Designing a minibinder against a PAAR repeat-containing protein

The binder covers a largely nonpolar surface of a PAAR repeat-containing protein from Pseudomonadota: a set of strands flanked by proline-rich loops and a short, charged helix. All structures and binding outcomes here are computer predictions rather than laboratory measurements.

Target sequence: MSDQLVVQGDMIKINPTFGPMIVNAPPVPMQMTVLPNIAGKAICVLGDERLPQIVGTYIKGAFTTPGVGTARVMGLAPNQPQPWLVVGGKPALCKGAQFQVLFLPTVPAVNPVNGVPDVPAPAMGTGVFIATEVGVVAG

Starting binder, 75 residues: EPFHFGFRDPEEFLEFAMAALRLREEYYRRNPGRKVSDEHFRATFRSMAPFFSDPEAARAFLRELDEFFERLRRQ

Predicted complex (target, then binder):
Amino acid sequence: MSDQLVVQGDMIKINPTFGPMIVNAPPVPMQMTVLPNIAGKAICVLGDERLPQIVGTYIKGAFTTPGVGTARVMGLAPNQPQPWLVVGGKPALCKGAQFQVLFLPTVPAVNPVNGVPDVPAPAMGTGVFIATEVGVVAG
Amino acid sequence: EPFHFGFRDPEEFLEFAMAALRLREEYYRRNPGRKVSDEHFRATFRSMAPFFSDPEAARAFLRELDEFFERLRRQ
């Protein structure tokens, strides 16, 4: 009963820790593949979480001049897909627990003392679905 | 199988990688003093080959990546 569906207007927020990197990115809205139905809002379904590409900055130890990278949701928690509630031929999503996120650095962070750039690697972190407004979502 | 997280197939990964490459190029257009050599960036993408569970898909990705960078150099 406490699990809310993920709907149009809800956001993806990534947590900052990605291995040795600390990532900062604003929350981004879910993208929708099916038409609105509940209260005029589209229901997010399995696969919709993979559509947003999240741009963020990162730092890593002594590399405190921020680099840039992108993130994408890669693996949902087991209780987030709802196989008993099918919308548009796919399971609906509940907010649930944390999901897995991949961060791919594309512009390395830099050590400001010596100008040496990081040699970054992709890393996994976590994120959550969040509502943009309590009980009310602009369509 | 330590690195086949989340991507369903090579096309999904390639799309993600190409979108990331476009963001990198846009960033450097606006910030030319921050640019580092393409070799560092290529090494970063090569480190992603283990995300594929299929070794042939990983090799195909690496070929496409090399061809993409080659086209950029000709421009």
């Amino acid at each position: 009963m406490s699990d809310q569906l993920v709907v149009q207007g809800d956001m993806i927020k990534i947590n900052p820790t990605f291995g040795p990197m600390i990532v900062n990115a604003p929350p981004v809205p879910m993208q929708m593949t099916v038409l609105p139905n509940i209260a005029g809002k589209a229901i997010c379904v399995l696969g919709d979480e993979r559509l947003p590409q999240i741009v963020g900055t990162y730092i890593k130890g002594a590399f405190t001049t921020p680099g840039v990278g992108t993130a994408r949701v890669m693996g949902l928690a087991p209780n987030q897909p709802q196989p008993w509630l099918v919308v548009g031929g796919k399971p609906a999503l509940c907010k649930g627990a944390q999901f897995q996120v991949l961060f791919l650095p594309t512009v390395p962070a830099v050590n400001p003392v010596n100008g040496v750039p990081d040699v970054p690697a992709p890393a996994m972190g976590t994120g959550v679905f969040i509502a943009t407004e309590v009980g009310v979502v602009a369509g | 199988e330590p690195f086949h997280f989340g991507f369903r197939d090579p096309e999904e990964f390639l799309e993600f990688a190409m979108a990331a490459l476009r963001l990198r190029e846009e960033y450097y257009r606006r910030n030319p003093g921050r640019k580092v050599s393409d070799e560092h960036f290529r090494a970063t993408f090569r480190s992603m080959a283990p995300f594929f569970s299929d070794p042939e898909a990983a090799r195909a990705f690496l070929r496409e990546l090399d061809e993409f960078f080659e086209r950029l150099r000709r421009q």

Each step changes the incumbent, the best design so far, and is judged against it. Substituted residues always belong to the binder, and the residues they contact belong to the target.

1. Q: Phe16, in the binder's first helix, rests on the target's Thr70, Arg72 and Leu104, while Ala20 grazes Gln53, Thr70, Leu104 and Thr106. What does F16M/A20S do? A: The variant ranks far worse, with no reliable placement on the target. Flexible methionine may replace the flat ring poorly, though serine could also be responsible.

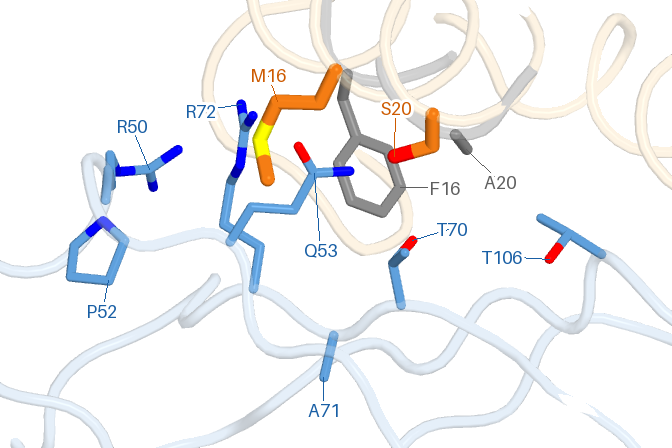
F16M/A20S near the target's Thr70, Arg72 and Thr106, with old side chains gray, new ones orange and target residues blue. Throughout, dashed lines are the polar contacts of just the one model drawn; some don't hold up in repeat predictions, and the text doesn't count them.

2. Q: Phe5 brushes Met74, Arg8 lies near the like-charged Arg50, and Phe16 covers the strands. How does F5Q/R8N/F16V fare? A: It is expected to reduce affinity greatly, and its position becomes uncertain. Losing two aromatic rings probably outweighs any relief of charge repulsion.

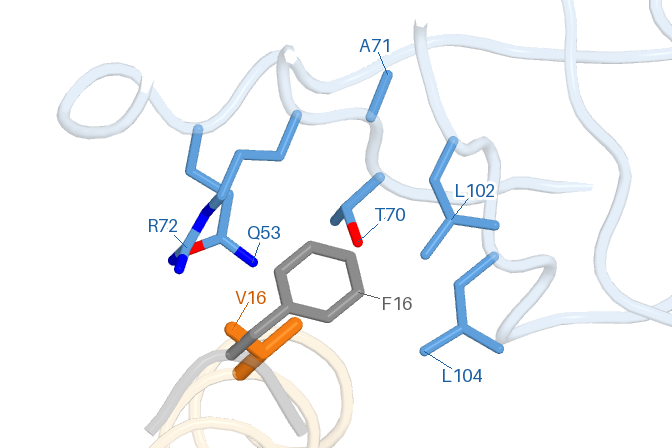
F16V beside the target's Thr70, Arg72 and Leu104.

3. Q: Besides Phe16 on the strands, the binder has Arg34 skimming Thr65 and Pro66, and Phe41 against Thr106. What follows from F16E/R34Y/F41T? A: The modelled interface deteriorates sharply, leaving no dependable pose. Glutamate could in principle pair with Arg72, but may be a poor neighbour for nonpolar Leu104.

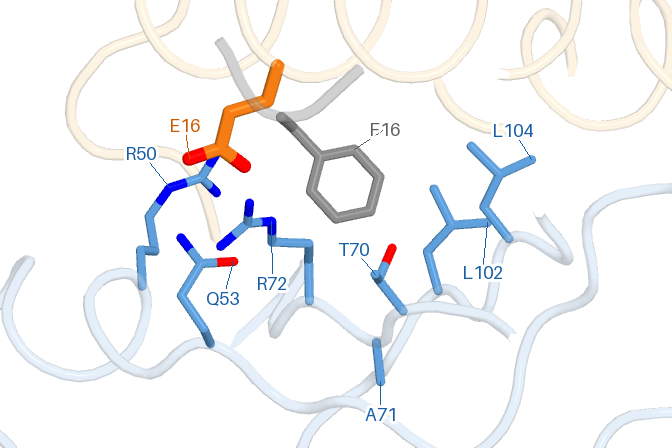
F16E with the target's Thr70, Arg72 and Leu104.

4. Q: Gly6 hydrogen-bonds through its backbone to Arg50, Phe7 lies on Met74 and Leu102, and Phe41 meets Thr106. What about G6M/F7K/F41N? A: The ranking is about level, so the incumbent stays. Met6 leans on Arg50 and Gly75, Lys7 finds no lasting partner, and Asn41 just reaches Pro108. New contacts from binder Phe3 to Gln100 and binder Phe13 to Leu102 may offset the losses.

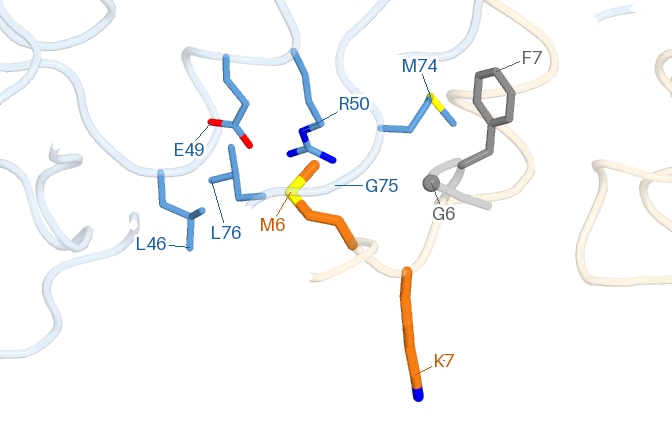
G6M/F7K near the target's Arg50, Met74 and Gly75.

5. Q: Gly6 bonds to Arg50, Tyr28 touches Val107, and Met48, in the second helix, lies against Leu104 and Pro122. How does G6Q/Y28V/M48R compare? A: It is far inferior by the score and cannot be placed with confidence. Putting a charge among nonpolar side chains at position 48 is one plausible cause.

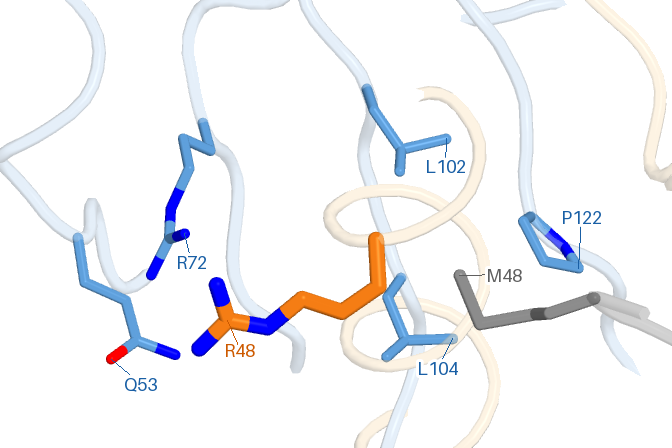
M48R by the target's Leu102, Leu104 and Pro122.

6. Q: Ala19 lightly touches Gln53, Ala20 faces the strands, and Val36 sits on Pro108 and Pro117. What comes of A19Y/A20H/V36N? A: Predicted affinity falls steeply, and no trustworthy pose emerges. Two rings may crowd the helix off the target, while asparagine offers the prolines less nonpolar surface.

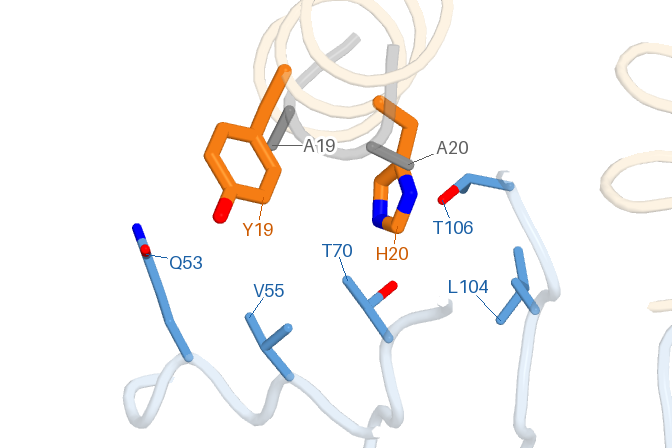
A19Y/A20H facing the target's Gln53, Thr70 and Thr106.

7. Q: Phe3 has no steady partner, Phe41 contacts Thr106, and Ser47 grazes Pro122. What does F3Y/F41L/S47A bring? A: The modelled interface improves greatly, and this becomes the incumbent. Tyr3 settles on Leu46, Leu41 keeps the Thr106 contact, and Ala47 rests on Pro122. Binder Glu12 gains a salt bridge to Arg72, although binder His40 loses Asp118 and Val119. Better nonpolar fit at both ends of the site may explain the gain, but no single substitution can claim it.

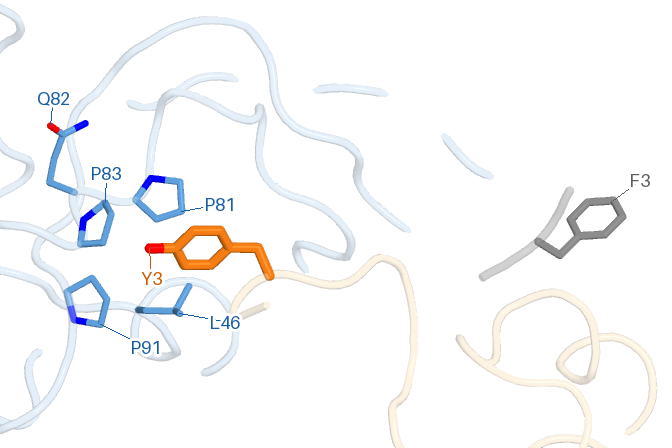
F3Y near the target's Leu46, Pro81 and Pro83.

8. Q: Ala20 skims the strands, His40 lies on Pro108 and Pro120, and Thr44 hydrogen-bonds to the Pro120 backbone. How does A20G/H40T/T44A rank? A: It comes out about even and is not kept. The Gly20 backbone bonds to Thr106, while Thr40 and Ala44 make only glancing contacts. A gain on the first helix may balance a looser second helix.

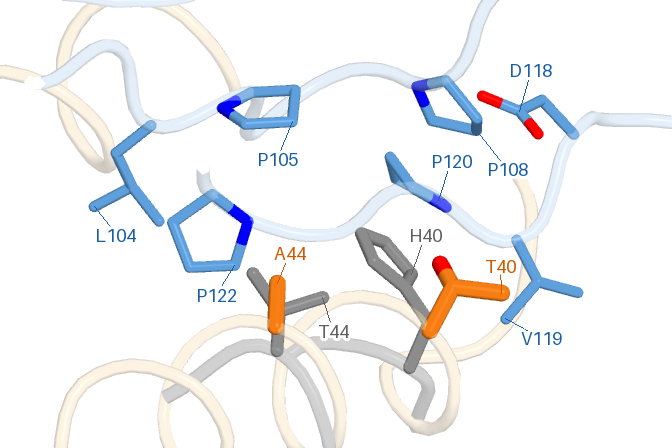
H40T/T44A along the target's Pro108, Pro120 and Pro122.

9. Q: The Ala19 backbone now hydrogen-bonds to Gln53, and Thr44 holds Pro120. What is the effect of A19E/T44A? A: The design ranks far worse and has no well-defined pose. Ala44 was tolerated in step 8, so the cause may be Glu19 in this setting, or the loss of threonine's bond without a compensating gain.

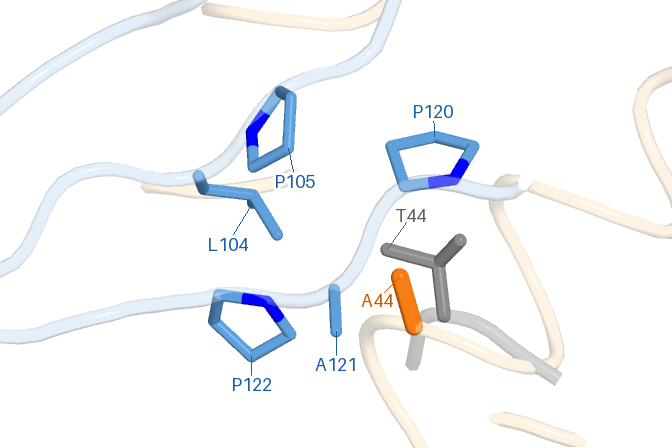
T44A beside the target's Pro105, Pro120 and Pro122.

10. Q: With Ala19 bonded to Gln53 and Ala20 just reaching the strands, what does A19L/A20V do? A: A large reduction in affinity is expected. Leu19 contacts Gln53, and Val20 meets Thr70, Leu104 and Thr106, but binder Phe16, Leu23 and Arg24 each lose a contact. The added bulk seems to prop the helix away from the surface.

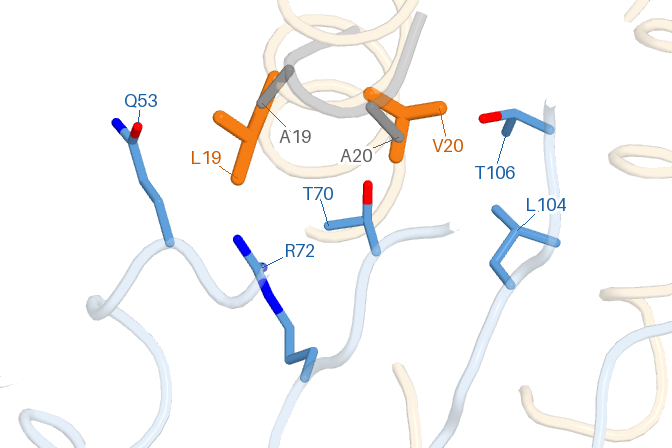
A19L/A20V against the target's Gln53, Thr70, Leu104 and Thr106.

11. Q: Tyr3 rests on Leu46, while Arg24 bonds to the Thr106 backbone and lies along Thr106 and Val107. How does Y3V/R24L fare? A: By the score it is far inferior. The binder adopts a different pose, with Val3 on Leu76, Ala77 and Pro78, and Leu24 grazing Val119 and Pro120. Leucine's side chain cannot supply arginine's hydrogen bond, which may help hold the helix in register.

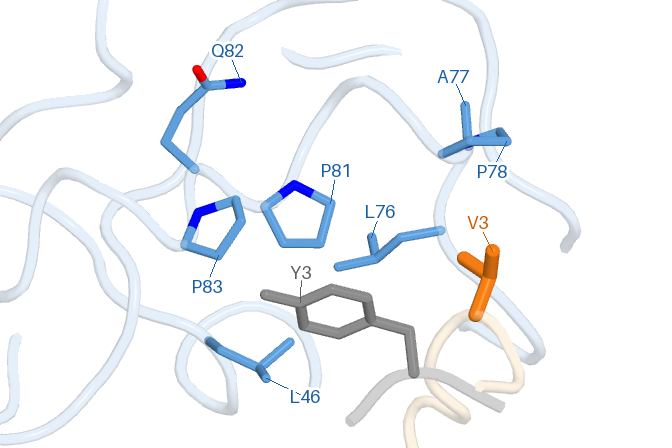
Y3V among the target's Leu46, Leu76, Ala77 and Pro78.

12. Q: Tyr3 touches Leu46, Thr44 bonds to Pro120, and Ala47 touches Pro122. What happens with Y3W/T44Y/A47V? A: The modelled interface deteriorates badly. Tyr44 bonds to the Pro105 backbone and covers Pro120 through Pro122, but Trp3 and Val47 have no steady partners. Binder Gly6 loses its backbone bond to Met74, and Glu12 its bridge to Arg72, suggesting that the larger residues disturb the overall fit.

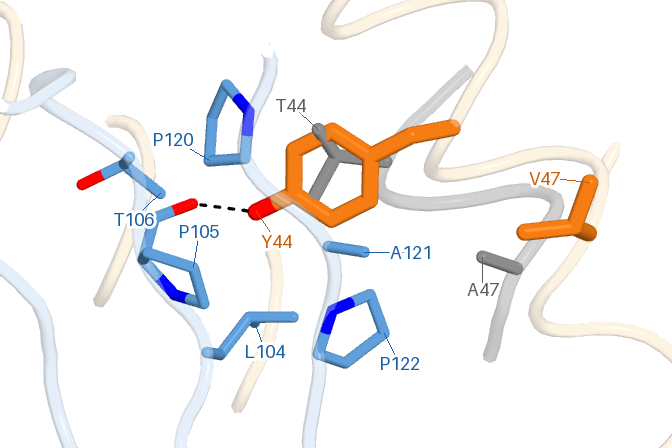
T44Y/A47V by the target's Pro105, Pro120 and Pro122.

13. Q: Ala19 still bonds to Gln53, and Ala20 sits lightly over the strands. What does A19E/A20G yield? A: It is expected to enhance affinity and becomes the incumbent. Glu19 lies against Gln53 and Thr70, and the Gly20 backbone bonds to Thr106. Binder Phe7, Phe13 and Leu23 gain contacts with Arg72, Leu104 and Val68, respectively. Glycine probably lets the helix approach more closely, which might explain why Glu19 fits here but fared poorly in step 9, where Thr44 was also replaced.

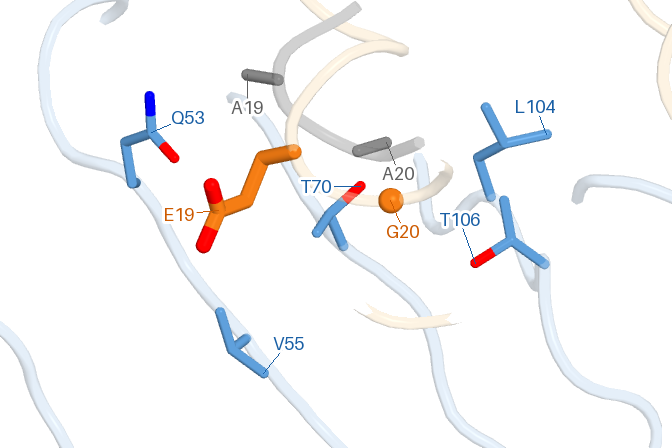
A19E/A20G facing the target's Gln53, Thr70 and Thr106.

14. Q: Gly20 bonds to Thr106, and Tyr27 spans Val68 and Val107. How does G20Q/Y27F compare? A: It ranks far worse. Phe27 keeps both valine contacts and Gln20 bonds to Thr70, yet binder Phe16, Glu19 and Leu23 each lose a partner. As in step 10, a larger residue at position 20 appears to displace the helix.

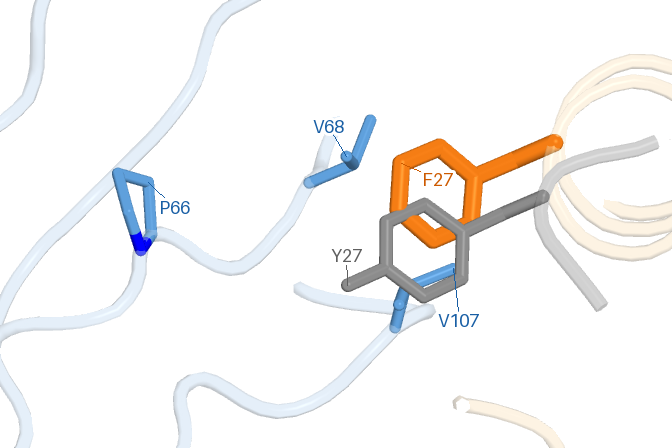
Y27F with the target's Pro66, Val68 and Val107.

15. Q: Val36 contacts Pro108 and Pro117, His40 touches Pro108 and Val119 and bonds to the Asp118 backbone, and Thr44 holds Pro105 and Pro120. What follows from V36T/H40T/T44A? A: Predicted affinity drops heavily, with no credible pose. H40T/T44A was tolerated in step 8, but weakening three contacts on this flank together may be too much.

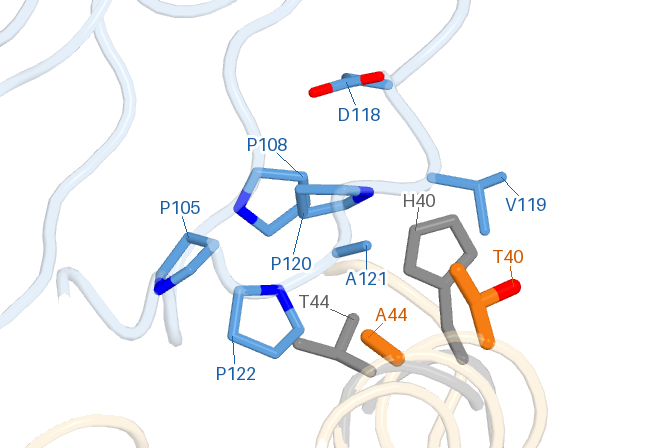
H40T/T44A along the target's Pro108, Asp118, Val119 and Pro120.

16. Q: Arg24 holds Thr106 and Val107, and Met48 reaches Leu102, Leu104 and Pro122. What about R24Y/M48I? A: The variant is far inferior by the score, and its placement is unresolved. Tyrosine may miss arginine's hydrogen bond, and branched isoleucine may lack methionine's reach.

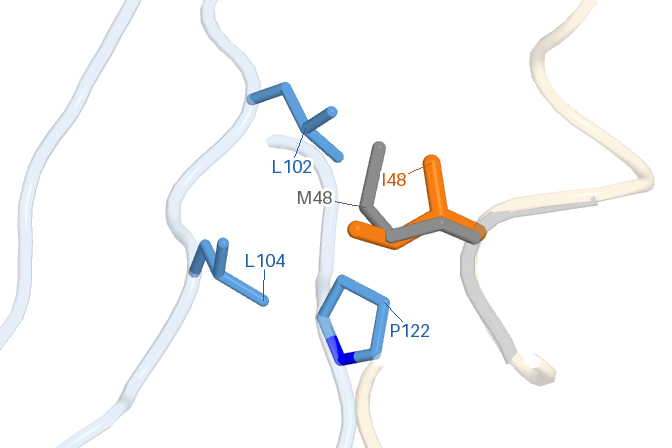
M48I beside the target's Leu102, Leu104 and Pro122.

17. Q: His40 and Thr44 bond to the backbone of Asp118 and Pro120, and Met48 lies between Leu102, Leu104 and Pro122. What does H40T/T44A/M48L do? A: The modelled interface deteriorates severely. The pose shifts: Thr40 retains only Val119, Ala44 makes faint contacts, and Leu48 misses Leu104. Losing both hydrogen bonds along with some nonpolar contact probably lets the binder slide.

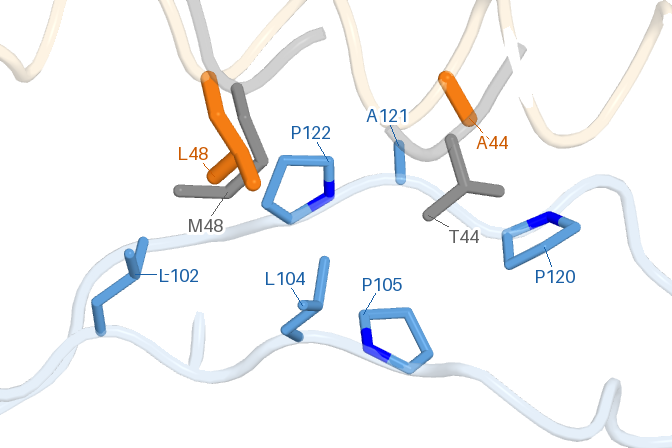
T44A/M48L near the target's Leu104, Pro120 and Pro122.

18. Q: Tyr3 now contacts Leu46, Gly75 and Leu76 and bonds to the Leu76 backbone, while Thr44 holds Pro105 and Pro120. How does Y3F/T44L fare? A: The ranking hardly moves, and the incumbent stands. Phe3 shifts to Pro78, and Leu44 spreads across Leu104, Pro105, Thr106, Ala121 and Pro122. Broader nonpolar contact may make up for the lost hydrogen bonds.

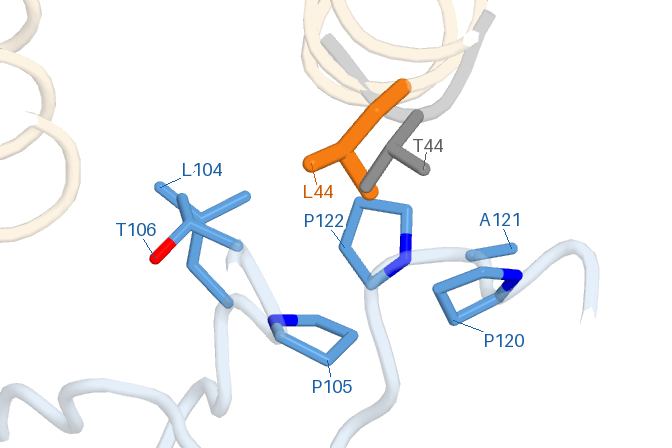
T44L against the target's Leu104, Pro105, Thr106 and Pro122.

19. Q: Phe16 covers Thr70, Ala71, Arg72 and Leu104, and Leu41 touches Thr106. What results from F16S/L41H? A: It is expected to reduce affinity greatly, and no convincing pose remains. Position 41 accepted polar asparagine in step 4, so removal of the Phe16 ring is the likelier cause.

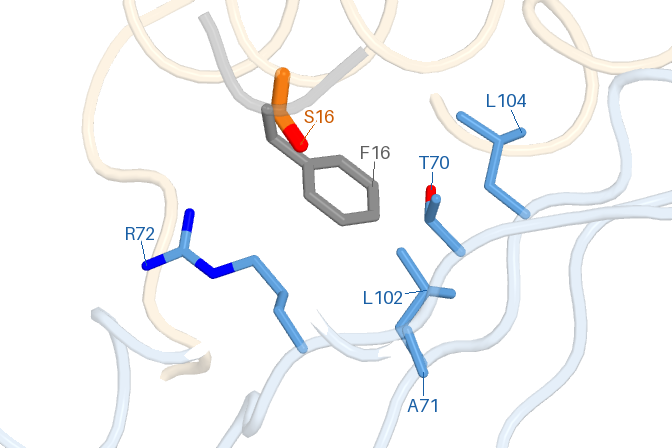
F16S by the target's Thr70, Ala71, Arg72 and Leu104.

The best design comes from step 13 and carries F3Y/A19E/A20G/F41L/S47A. It ranks far better than the start, and its interface is predicted with confidence.

Final binder: EPYHFGFRDPEEFLEFAMEGLRLREEYYRRNPGRKVSDEHLRATFRAMAPFFSDPEAARAFLRELDEFFERLRRQ

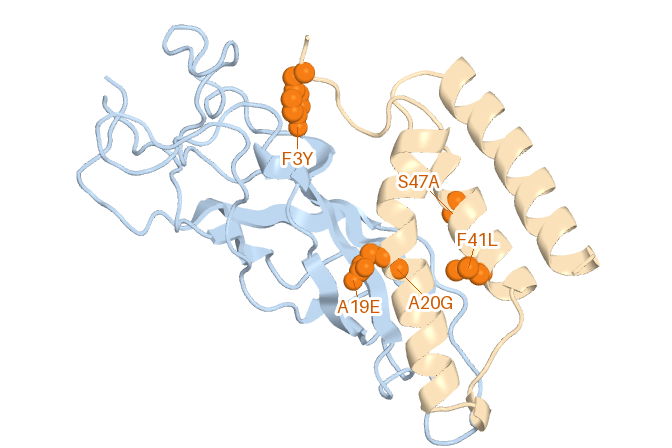
The final complex, with the target pale blue, the binder pale orange and the side chains that differ from the start as orange spheres.

The predictions favor a first helix lying close against the target's strands. It carries an aromatic Phe16 over Thr70, Arg72 and Leu104, a tiny Gly20 near Thr106, and Arg24 to bond with the Thr106 backbone. Binder Glu12 pairs with the target's Arg50 and Arg72, and binder Glu19 is favored alongside Gly20.

On one flank, the models favor Tyr3 at the target's Leu46 and Leu76. On the other, they favor flexible, nonpolar Met48 over the target's Leu102, Leu104 and Pro122, with small Ala47 nearby. Binder Val36, His40 and Thr44 hold the proline-rich loops, although position 44 can trade its hydrogen bond for leucine's broader contact.

The predictions argue against replacing binder Phe16, Arg24 or Met48, enlarging position 20, or weakening several loop contacts together. Because every step combines substitutions, these preferences are inferred from recurring patterns rather than isolated effects.